Designing a minibinder against a cyanobacterial acetyltransferase

Our target is an acetyltransferase, a ribosomal protein N-acetylase from Cyanophyceae.

Target sequence: MLSQFPELETENLLLRQVNQSDAKAIFKHFSDKEVLRYHDLEAFTNIEQAKNIIASFYHKFHSQQMIRWGIAKKEDNVIIGTCGFHNWVQKSFQAEIGYELSQAYWRKGIMTEALTAMIKFGFKKMELNRITATVMLENIASMKLLENNGFVEEGVLREHGFWKGGFHDLKIFALLKKEALQYLKE

Starting binder sequence: QAKSLGFSLDVDLDELREAAEESGEYSEEEIEELVRVAEQVANRGQSSLTPEEKRTWDRALSVYYAYVNQ

Backbone model:
């Protein structure tokens, strides 16, 4: 039950609602095929696609389906990625995370910083018991990121995804609240 | 980077039809094409679309979200 979009602040980041004024940053982010290499979203070729996805984030938040934060650097408030929860099953106290970051900001600790804040919010404010992620088998960097954040591999969902003209095996990871004391300490 | 199913841009087909009708911008034939393309995305994904159908899909999303976010 979230009446207002929940903004999260970290040492170097602001996780905030994405607005239409962010359309150019969102377009730049999602037009990069390397950012989307392991996602079911095709790279944007038109800024209207960015405007549409921003409108979708707004709609799905207000219909209690999804929370998608823009990851902004505090110093300039420019969005450099997104992260959030989807497939939120409130009566089962679980949700799935997704995330991606603009290529220039990879391997600098930024996504770990964002995920830490998001995971704390999930357990404390969304009252989740179980947080999941699904990752293509080829996405070694994402699997390592999840493991380093305490997620546990649960198995392979064979040909679970179909996008970009092919079937894809997905590996499912999970983190339980009882395993996440580090995130609950503050 | 984890795959996000939350990025689905699927629309409710009945609401899309209503949005297109209420906009006053589309003929009945155009509305049927918007809905047909949206249904194809729901069943077979955006990658199943031709370039012209992708432009139709972008229009469908635009009119849909303008309507549901009022």
């Amino acid at each position: 039950m979230l009446s207002q979009f929940p903004e999260l602040e970290t040492e170097n980041l602001l996780l905030r609602q994405v607005n239409q004024s962010d359309a150019k940053a969102i377009f730049k982010h999602f037009s990069d095929k390397e950012v989307l290499r392991y996602h079911d979203l095709e790279a944007f070729t038109n800024i209207e696609q960015a405007k549409n996805i921003i409108a979708s984030f707004y709609h799905k938040f207000h219909s209690q389906q999804m929370i998608r934060w823009g990851i902004a650097k505090k110093e300039d408030n420019v969005i450099i990625g997104t992260c959030g929860f989807h497939n939120w099953v409130q009566k089962s106290f679980q949700a799935e995370i997704g995330y991606e970051l603009s290529q220039a900001y990879w391997r600098k600790g930024i996504m770990t910083e964002a995920l830490t804040a998001m995971i704390k919010f999930g357990f404390k404010k969304m009252e989740l018991n179980r947080i999941t992620a699904t990752v293509m088998l080829e996405n070694i960097a994402s699997m390592k990121l999840l493991e380093n954040n305490g997620f546990v591999e649960e198995g392979v969902l064979r040909e679970h995804g179909f996008w970009k003209g092919g079937f894809h095996d997905l590996k499912i990871f999970a983190l339980l609240k009882k395993e996440a004391l580090q995130y609950l300490k503050e | 980077q984890a795959k996000s199913l939350g990025f689905s841009l699927d629309v409710d087909l009945d609401e899309l039809r209503e949005a297109a009708e209420e906009s006053g911008e589309y003929s009945e034939e155009e509305i049927e094409e918007l809905v047909r393309v949206a249904e194809q995305v729901a069943n077979r994904g955006q990658s199943s679309l031709t370039p012209e159908e992708k432009r139709t899909w972008d229009r469908a999303l635009s009119v849909y979200y303008a309507y549901v976010n009022q």

Every structure and every change in binding here is a computer's prediction, and none comes from measurement.

We begin with two replacements in the binder's N-terminal loop. If the binder undergoes A2->Y and L5->N, its complex with the target is predicted to form more readily. A2 only brushes the target's Y99 and S142, whereas the tyrosine rests against target H160. Position 5 stays in faint contact with target D40 and H86. The binder also shifts, giving up contact with target W106 and hydrogen bonds to target H86 and S56. The new ring plausibly makes up for that, though we cannot separate the two replacements. This mutant becomes the baseline, the design we build on.

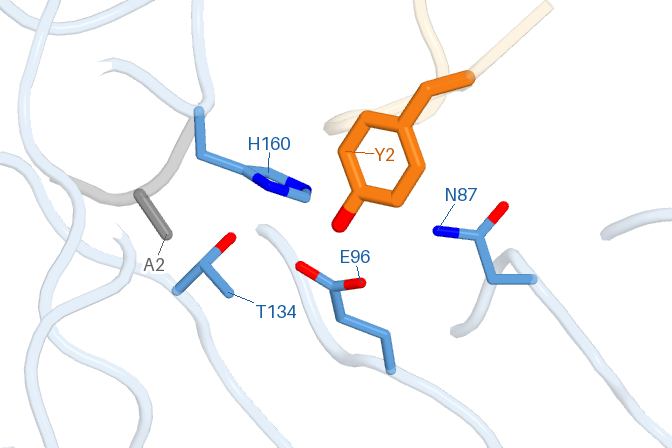
A2->Y with the old binder laid onto the new pose, showing the old side chain in gray, the new in orange, and target N87, E96, T134 and H160 in blue. Dashes in these pictures mark polar contacts in a single prediction; the discussion ignores those that don't recur across predictions.

Basically, K3->R with L9->G, in the same loop, pushes predicted binding downward. Lysine or arginine, position 3 hardly reaches the target. L9, however, lies against target I53, and glycine has no side chain to put there. That lost hydrophobic contact is the likelier cause, and we keep the baseline.

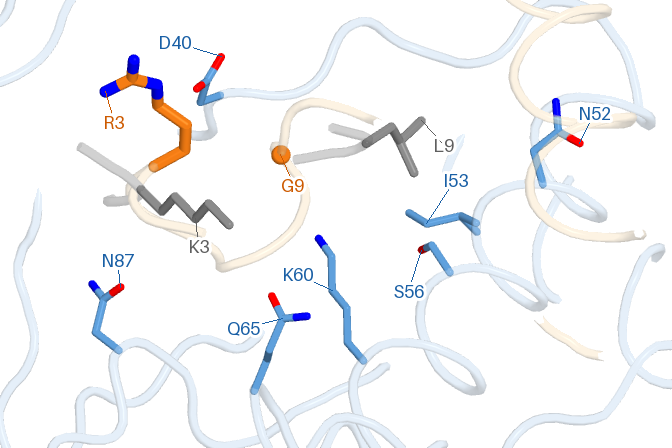
K3->R and L9->G, with target residues including N52, I53, S56 and N87.

Against the baseline, S4->I and N5->K in the loop, plus D58->Y in helix 3, are predicted to leave us a far poorer binder. Beforehand, S4 has a backbone hydrogen bond with target H86, D58 has one with target N52, and N5 grazes the surface. Afterward, the binder cannot be placed reliably, so we have no new contacts to tell us which larger side chain is responsible. None is kept.

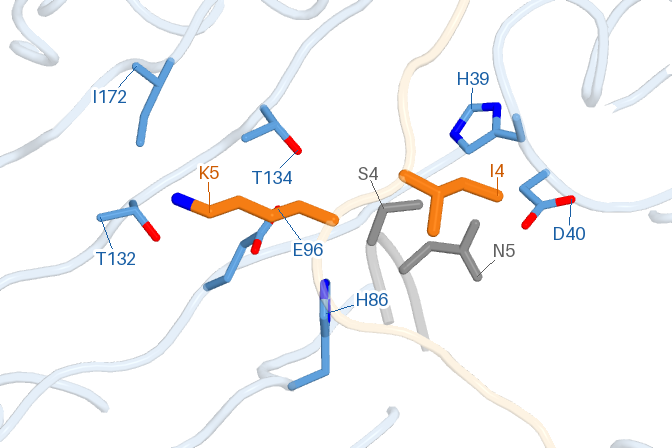
S4->I and N5->K with the mutant laid onto the earlier pose, near target H39, D40, H86 and E96.

If helix 3 undergoes L61->V and N69->I, the complex is expected to form less readily. Valine still touches target N52, as leucine does. Isoleucine sits against target A55 and Y58, but it cannot make the hydrogen bond that asparagine offers the backbone of A55, and the binder shifts. The missing amide is a reasonable suspect. The baseline stays.

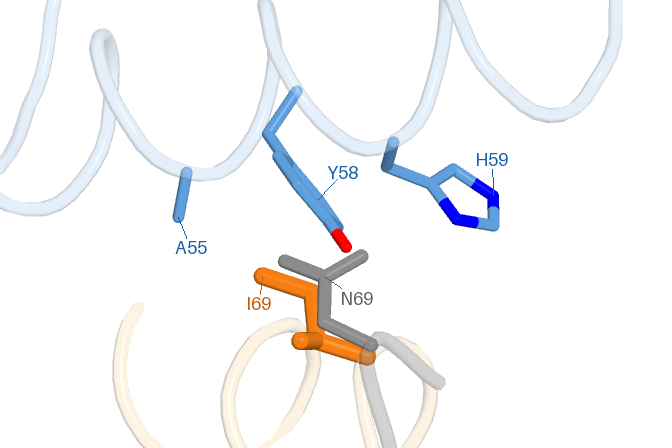
N69->I beside target A55, Y58 and H59.

Basically, L9->E in the loop with L61->G in helix 3 moves computed binding downward. Glutamate loses the leucine's hold on target I53, and glycine scarcely reaches target N52. The binder's S62 picks up a backbone hydrogen bond to N52, but that apparently cannot repay the removal of two nonpolar side chains. We set this mutant aside.

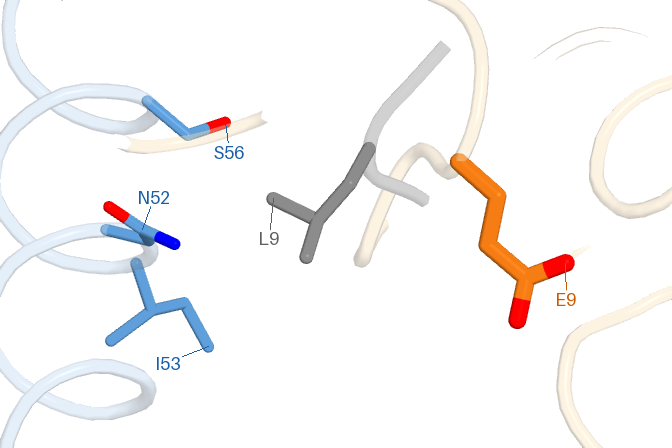
L9->E beside target N52, I53 and S56.

Compared with the baseline, the mutant carrying S8->N and N69->V is predicted to be a much poorer binder. Loop position 8 keeps its backbone hydrogen bond to target K60. At the end of helix 3, valine behaves like the earlier isoleucine: it touches target A55 and Y58, the hydrogen bond goes, and the binder moves. This again suggests that N69 matters, although the contacts don't explain why the drop is larger. We keep neither replacement.

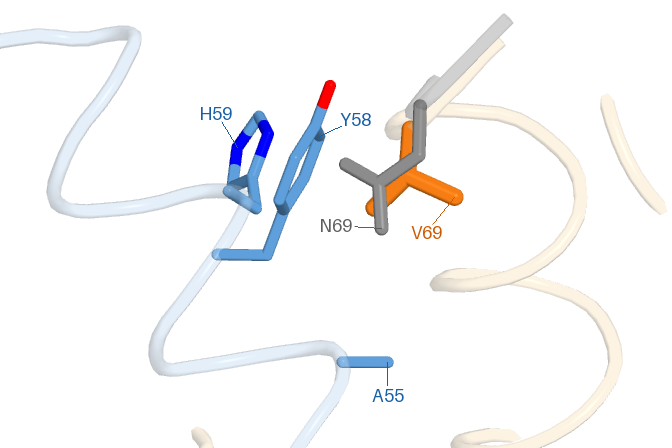
N69->V beside target A55, Y58 and H59.

If the binder takes on L61->R, Y64->F and Y65->F, all in helix 3, the modelled complex forms far less readily. In the baseline, L61 meets target N52, Y64 skims target H59, and Y65 lies across target A55, S56 and H59. The mutant has no trustworthy placement, so the new charge, the missing hydroxyls or both could be the cause. The baseline stands.

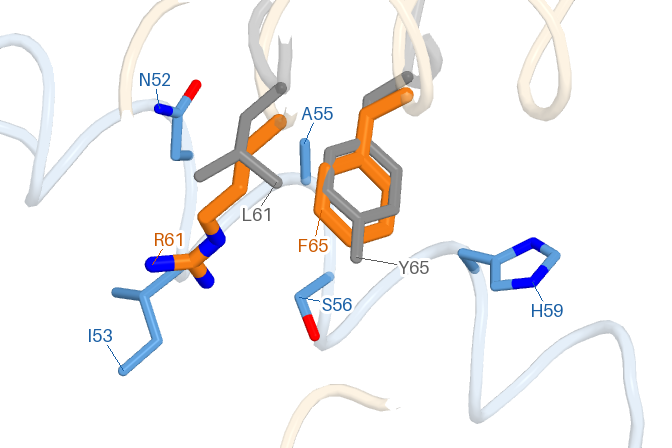
Y65->F and L61->R, with target N52, I53, A55, S56 and H59.

Basically, Y65->Q with V68->Q sends predicted binding sharply downward. The original tyrosine covers A55, S56 and H59 on a target helix, and the valine also leans on H59. With glutamines, no dependable binding position emerges. Flexible polar chains are probably poor substitutes for that packing surface, and we retain Y65 and V68.

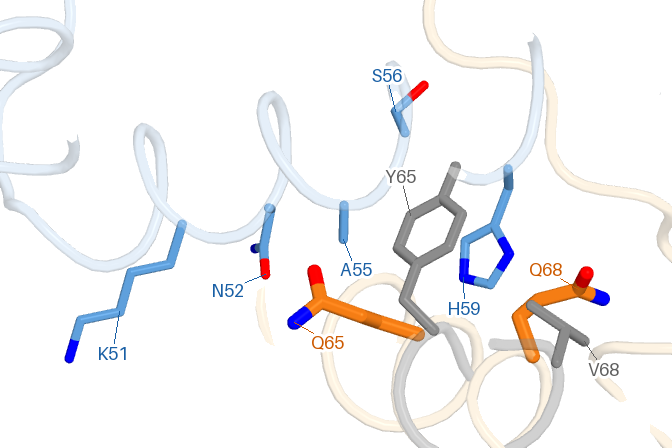
Y65->Q and V68->Q, with target K51, N52, A55, S56 and H59.

Against the baseline, S8->D and L9->F in the loop are predicted to give us a better binder. Aspartate keeps the backbone hydrogen bond to target K60 and adds a salt bridge to its positive side chain. Where leucine touches only target I53, phenylalanine spreads over N52, I53 and S56. The binder's Y65 also regains its hydrogen bond to S56, and its N69 reaches target H59. Charge pairing and broader packing may both contribute, and both replacements enter the baseline.

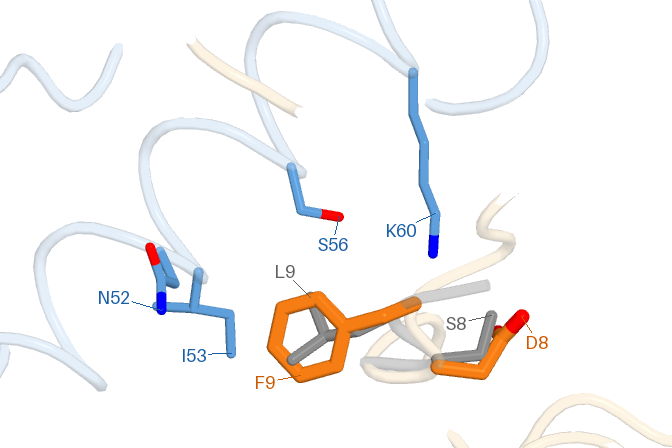
L9->F and S8->D, with target N52, I53, S56 and K60.

If this new baseline undergoes L61->F and Y65->E, its complex is expected to form much less readily. L61 normally rests on target N52, while Y65 covers the target helix and bonds to its S56. The mutant's position is too uncertain to read. Each mutant that alters Y65 has fared badly, which suggests the tyrosine matters, though it never changes alone. We carry neither replacement forward.

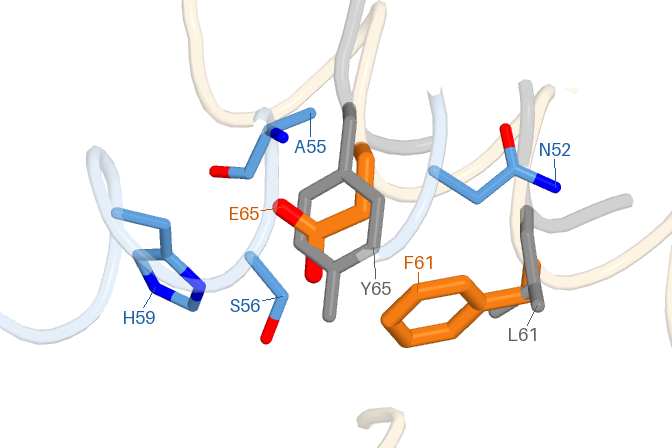
Y65->E and L61->F, with target N52, A55, S56 and H59.

Basically, G6->A in the loop with D58->E in helix 3 leaves predicted binding about where it is. Both positions keep their backbone hydrogen bonds, to target K60 and N52 respectively. Alanine adds contact with target H86, and the longer glutamate touches target Q49 and bonds to target N46. So extra contacts need not mean a better design, and the baseline is unchanged.

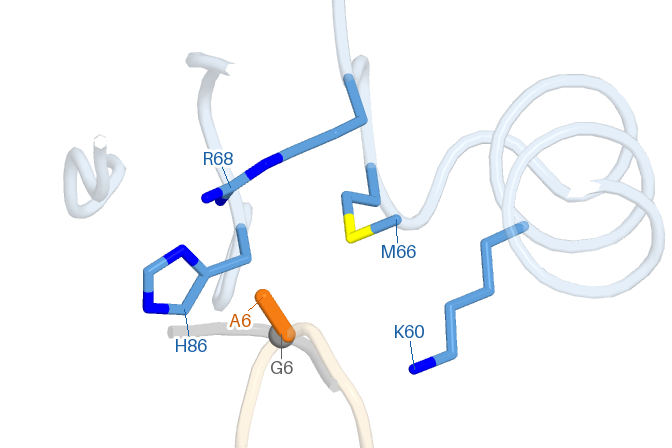
G6->A among target K60, M66, R68 and H86.

Relative to the baseline, Q1->R, S4->N and F7->L are predicted to make a better binder. Q1 has no stable partner, but arginine forms a salt bridge with target D40. N4 keeps the serine's contact with target W163 and adds hydrogen bonds to the target backbone at Y38 and D40. L7 occupies the phenylalanine's largely hydrophobic site, among target F30, L41, I53, F57 and R68, without the contact to E100. Elsewhere, the binder's S47 engages target E42, K164 and G165, while its G6 loses the bond to target K60. The new polar links may drive the gain, but the three replacements come together, and together they join the baseline.

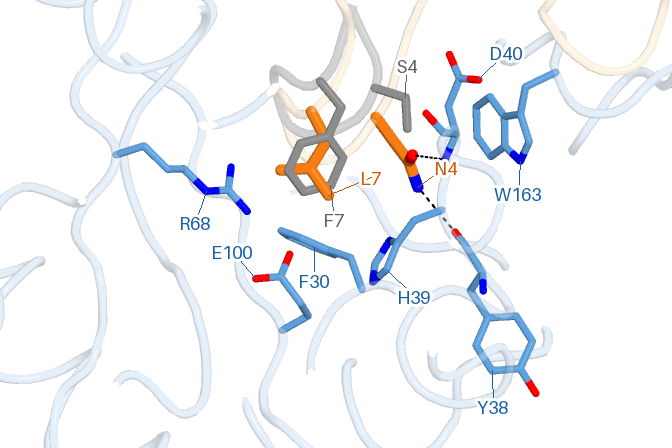
F7->L and S4->N, with target residues including F30, Y38, D40, R68 and W163.

If the binder undergoes S23->T in helix 1 and L34->M in helix 2, the complex is predicted to form about as readily. Neither position has a lasting contact with the target, before or after, which fits the result. The binder's S62 gains a backbone hydrogen bond to target N52 without evident benefit. We stay with the baseline.

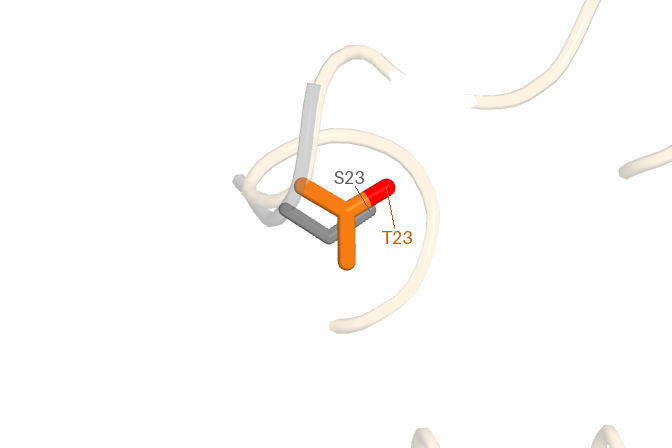
S23->T, with no target residue near enough to draw.

Basically, E39->D in helix 2 with Y67->E in helix 3 drives computed binding steeply downward. Neither position holds onto the target in either design, yet the interface changes. The binder's S47 and D58 lose backbone hydrogen bonds to target E42 and N52, and its V68 slides from target H59 to A55 and Y58. Perhaps the replacements disturb how the binder's helices sit together, but direct contacts cannot tell us. Both are dropped.

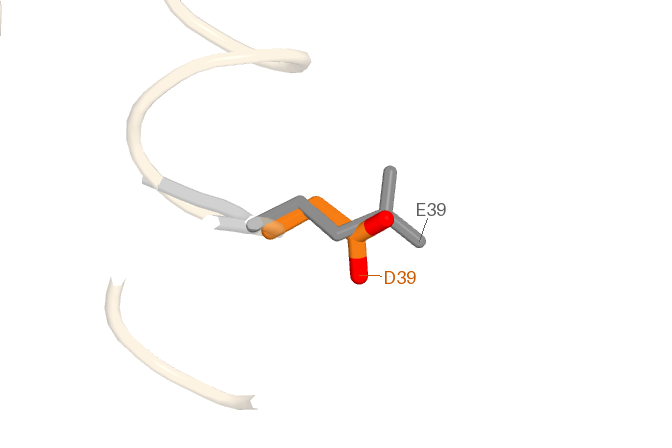
E39->D, with no target residue near enough to draw.

Against the baseline, N5->Q and G6->L in the loop are predicted to leave a far poorer binder. By now N5 nestles against target H39 and G98, with hydrogen bonds to target R68 and Y99, whereas glutamine simply rests on target H86. G6 makes only glancing contact, but leucine reaches target F30, F57, R68 and E100, much of the site used by the binder's L7. The binder shifts, and its R1, Y2 and N4 lose polar links to target D40, T134 and Y38. It looks as though the larger side chains pull the loop out of register, and the baseline holds.

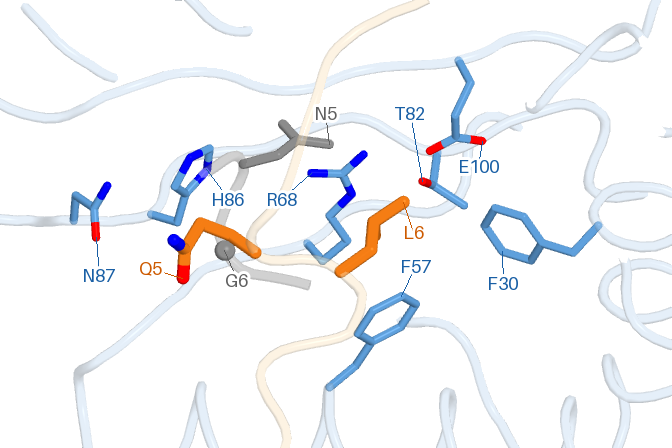
N5->Q and G6->L with the old binder laid onto the new pose, near target F30, F57, R68, H86 and E100.

The best design, then, carries Q1->R, A2->Y, S4->N, L5->N, F7->L, S8->D and L9->F, and is predicted to bind far better than the starting one.

Final binder sequence: RYKNNGLDFDVDLDELREAAEESGEYSEEEIEELVRVAEQVANRGQSSLTPEEKRTWDRALSVYYAYVNQ

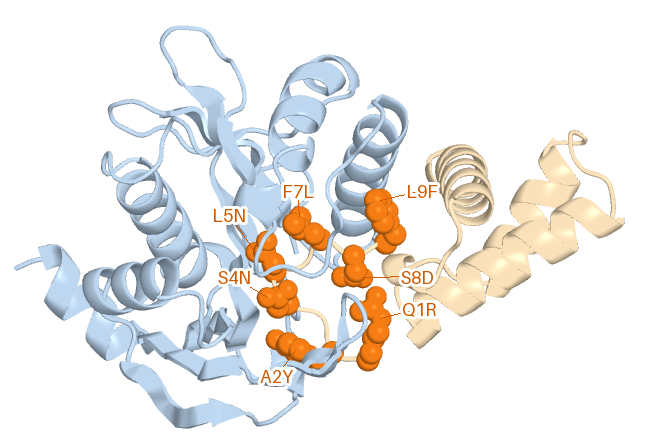
The whole final complex, with the target pale blue, the binder pale orange, and side chains that differ from the start as orange spheres.

So what does this target want? The predictions favor an interface carried by the binder's N-terminal loop and helix 3. In the loop, they favor complementary charges, R1 for target D40 and D8 for target K60, and short amides at positions 4 and 5 that bond to the target backbone. Y2 offers a ring to target H160 and L170 and hydrogen bonds to target E96 and T134. Position 6 does best small, position 7 hydrophobic for the site around target F30 and F57, and position 9 large and nonpolar over target I53.

In helix 3, the predictions favor keeping K54 paired with target E42, which the binder's S47 also engages, and D58 bonded to target N52. L61, Y65 and V68 supply the packing along the target helix, and the amide of N69 bonds to the backbone of target A55. With the caution that the replacements all come in groups, the predictions argue against bulk at position 6, glycine or charge at 9 and 61, replacing Y65, and a purely nonpolar side chain at 69. They also warn us against assuming that a position is free to change just because it does not touch the target.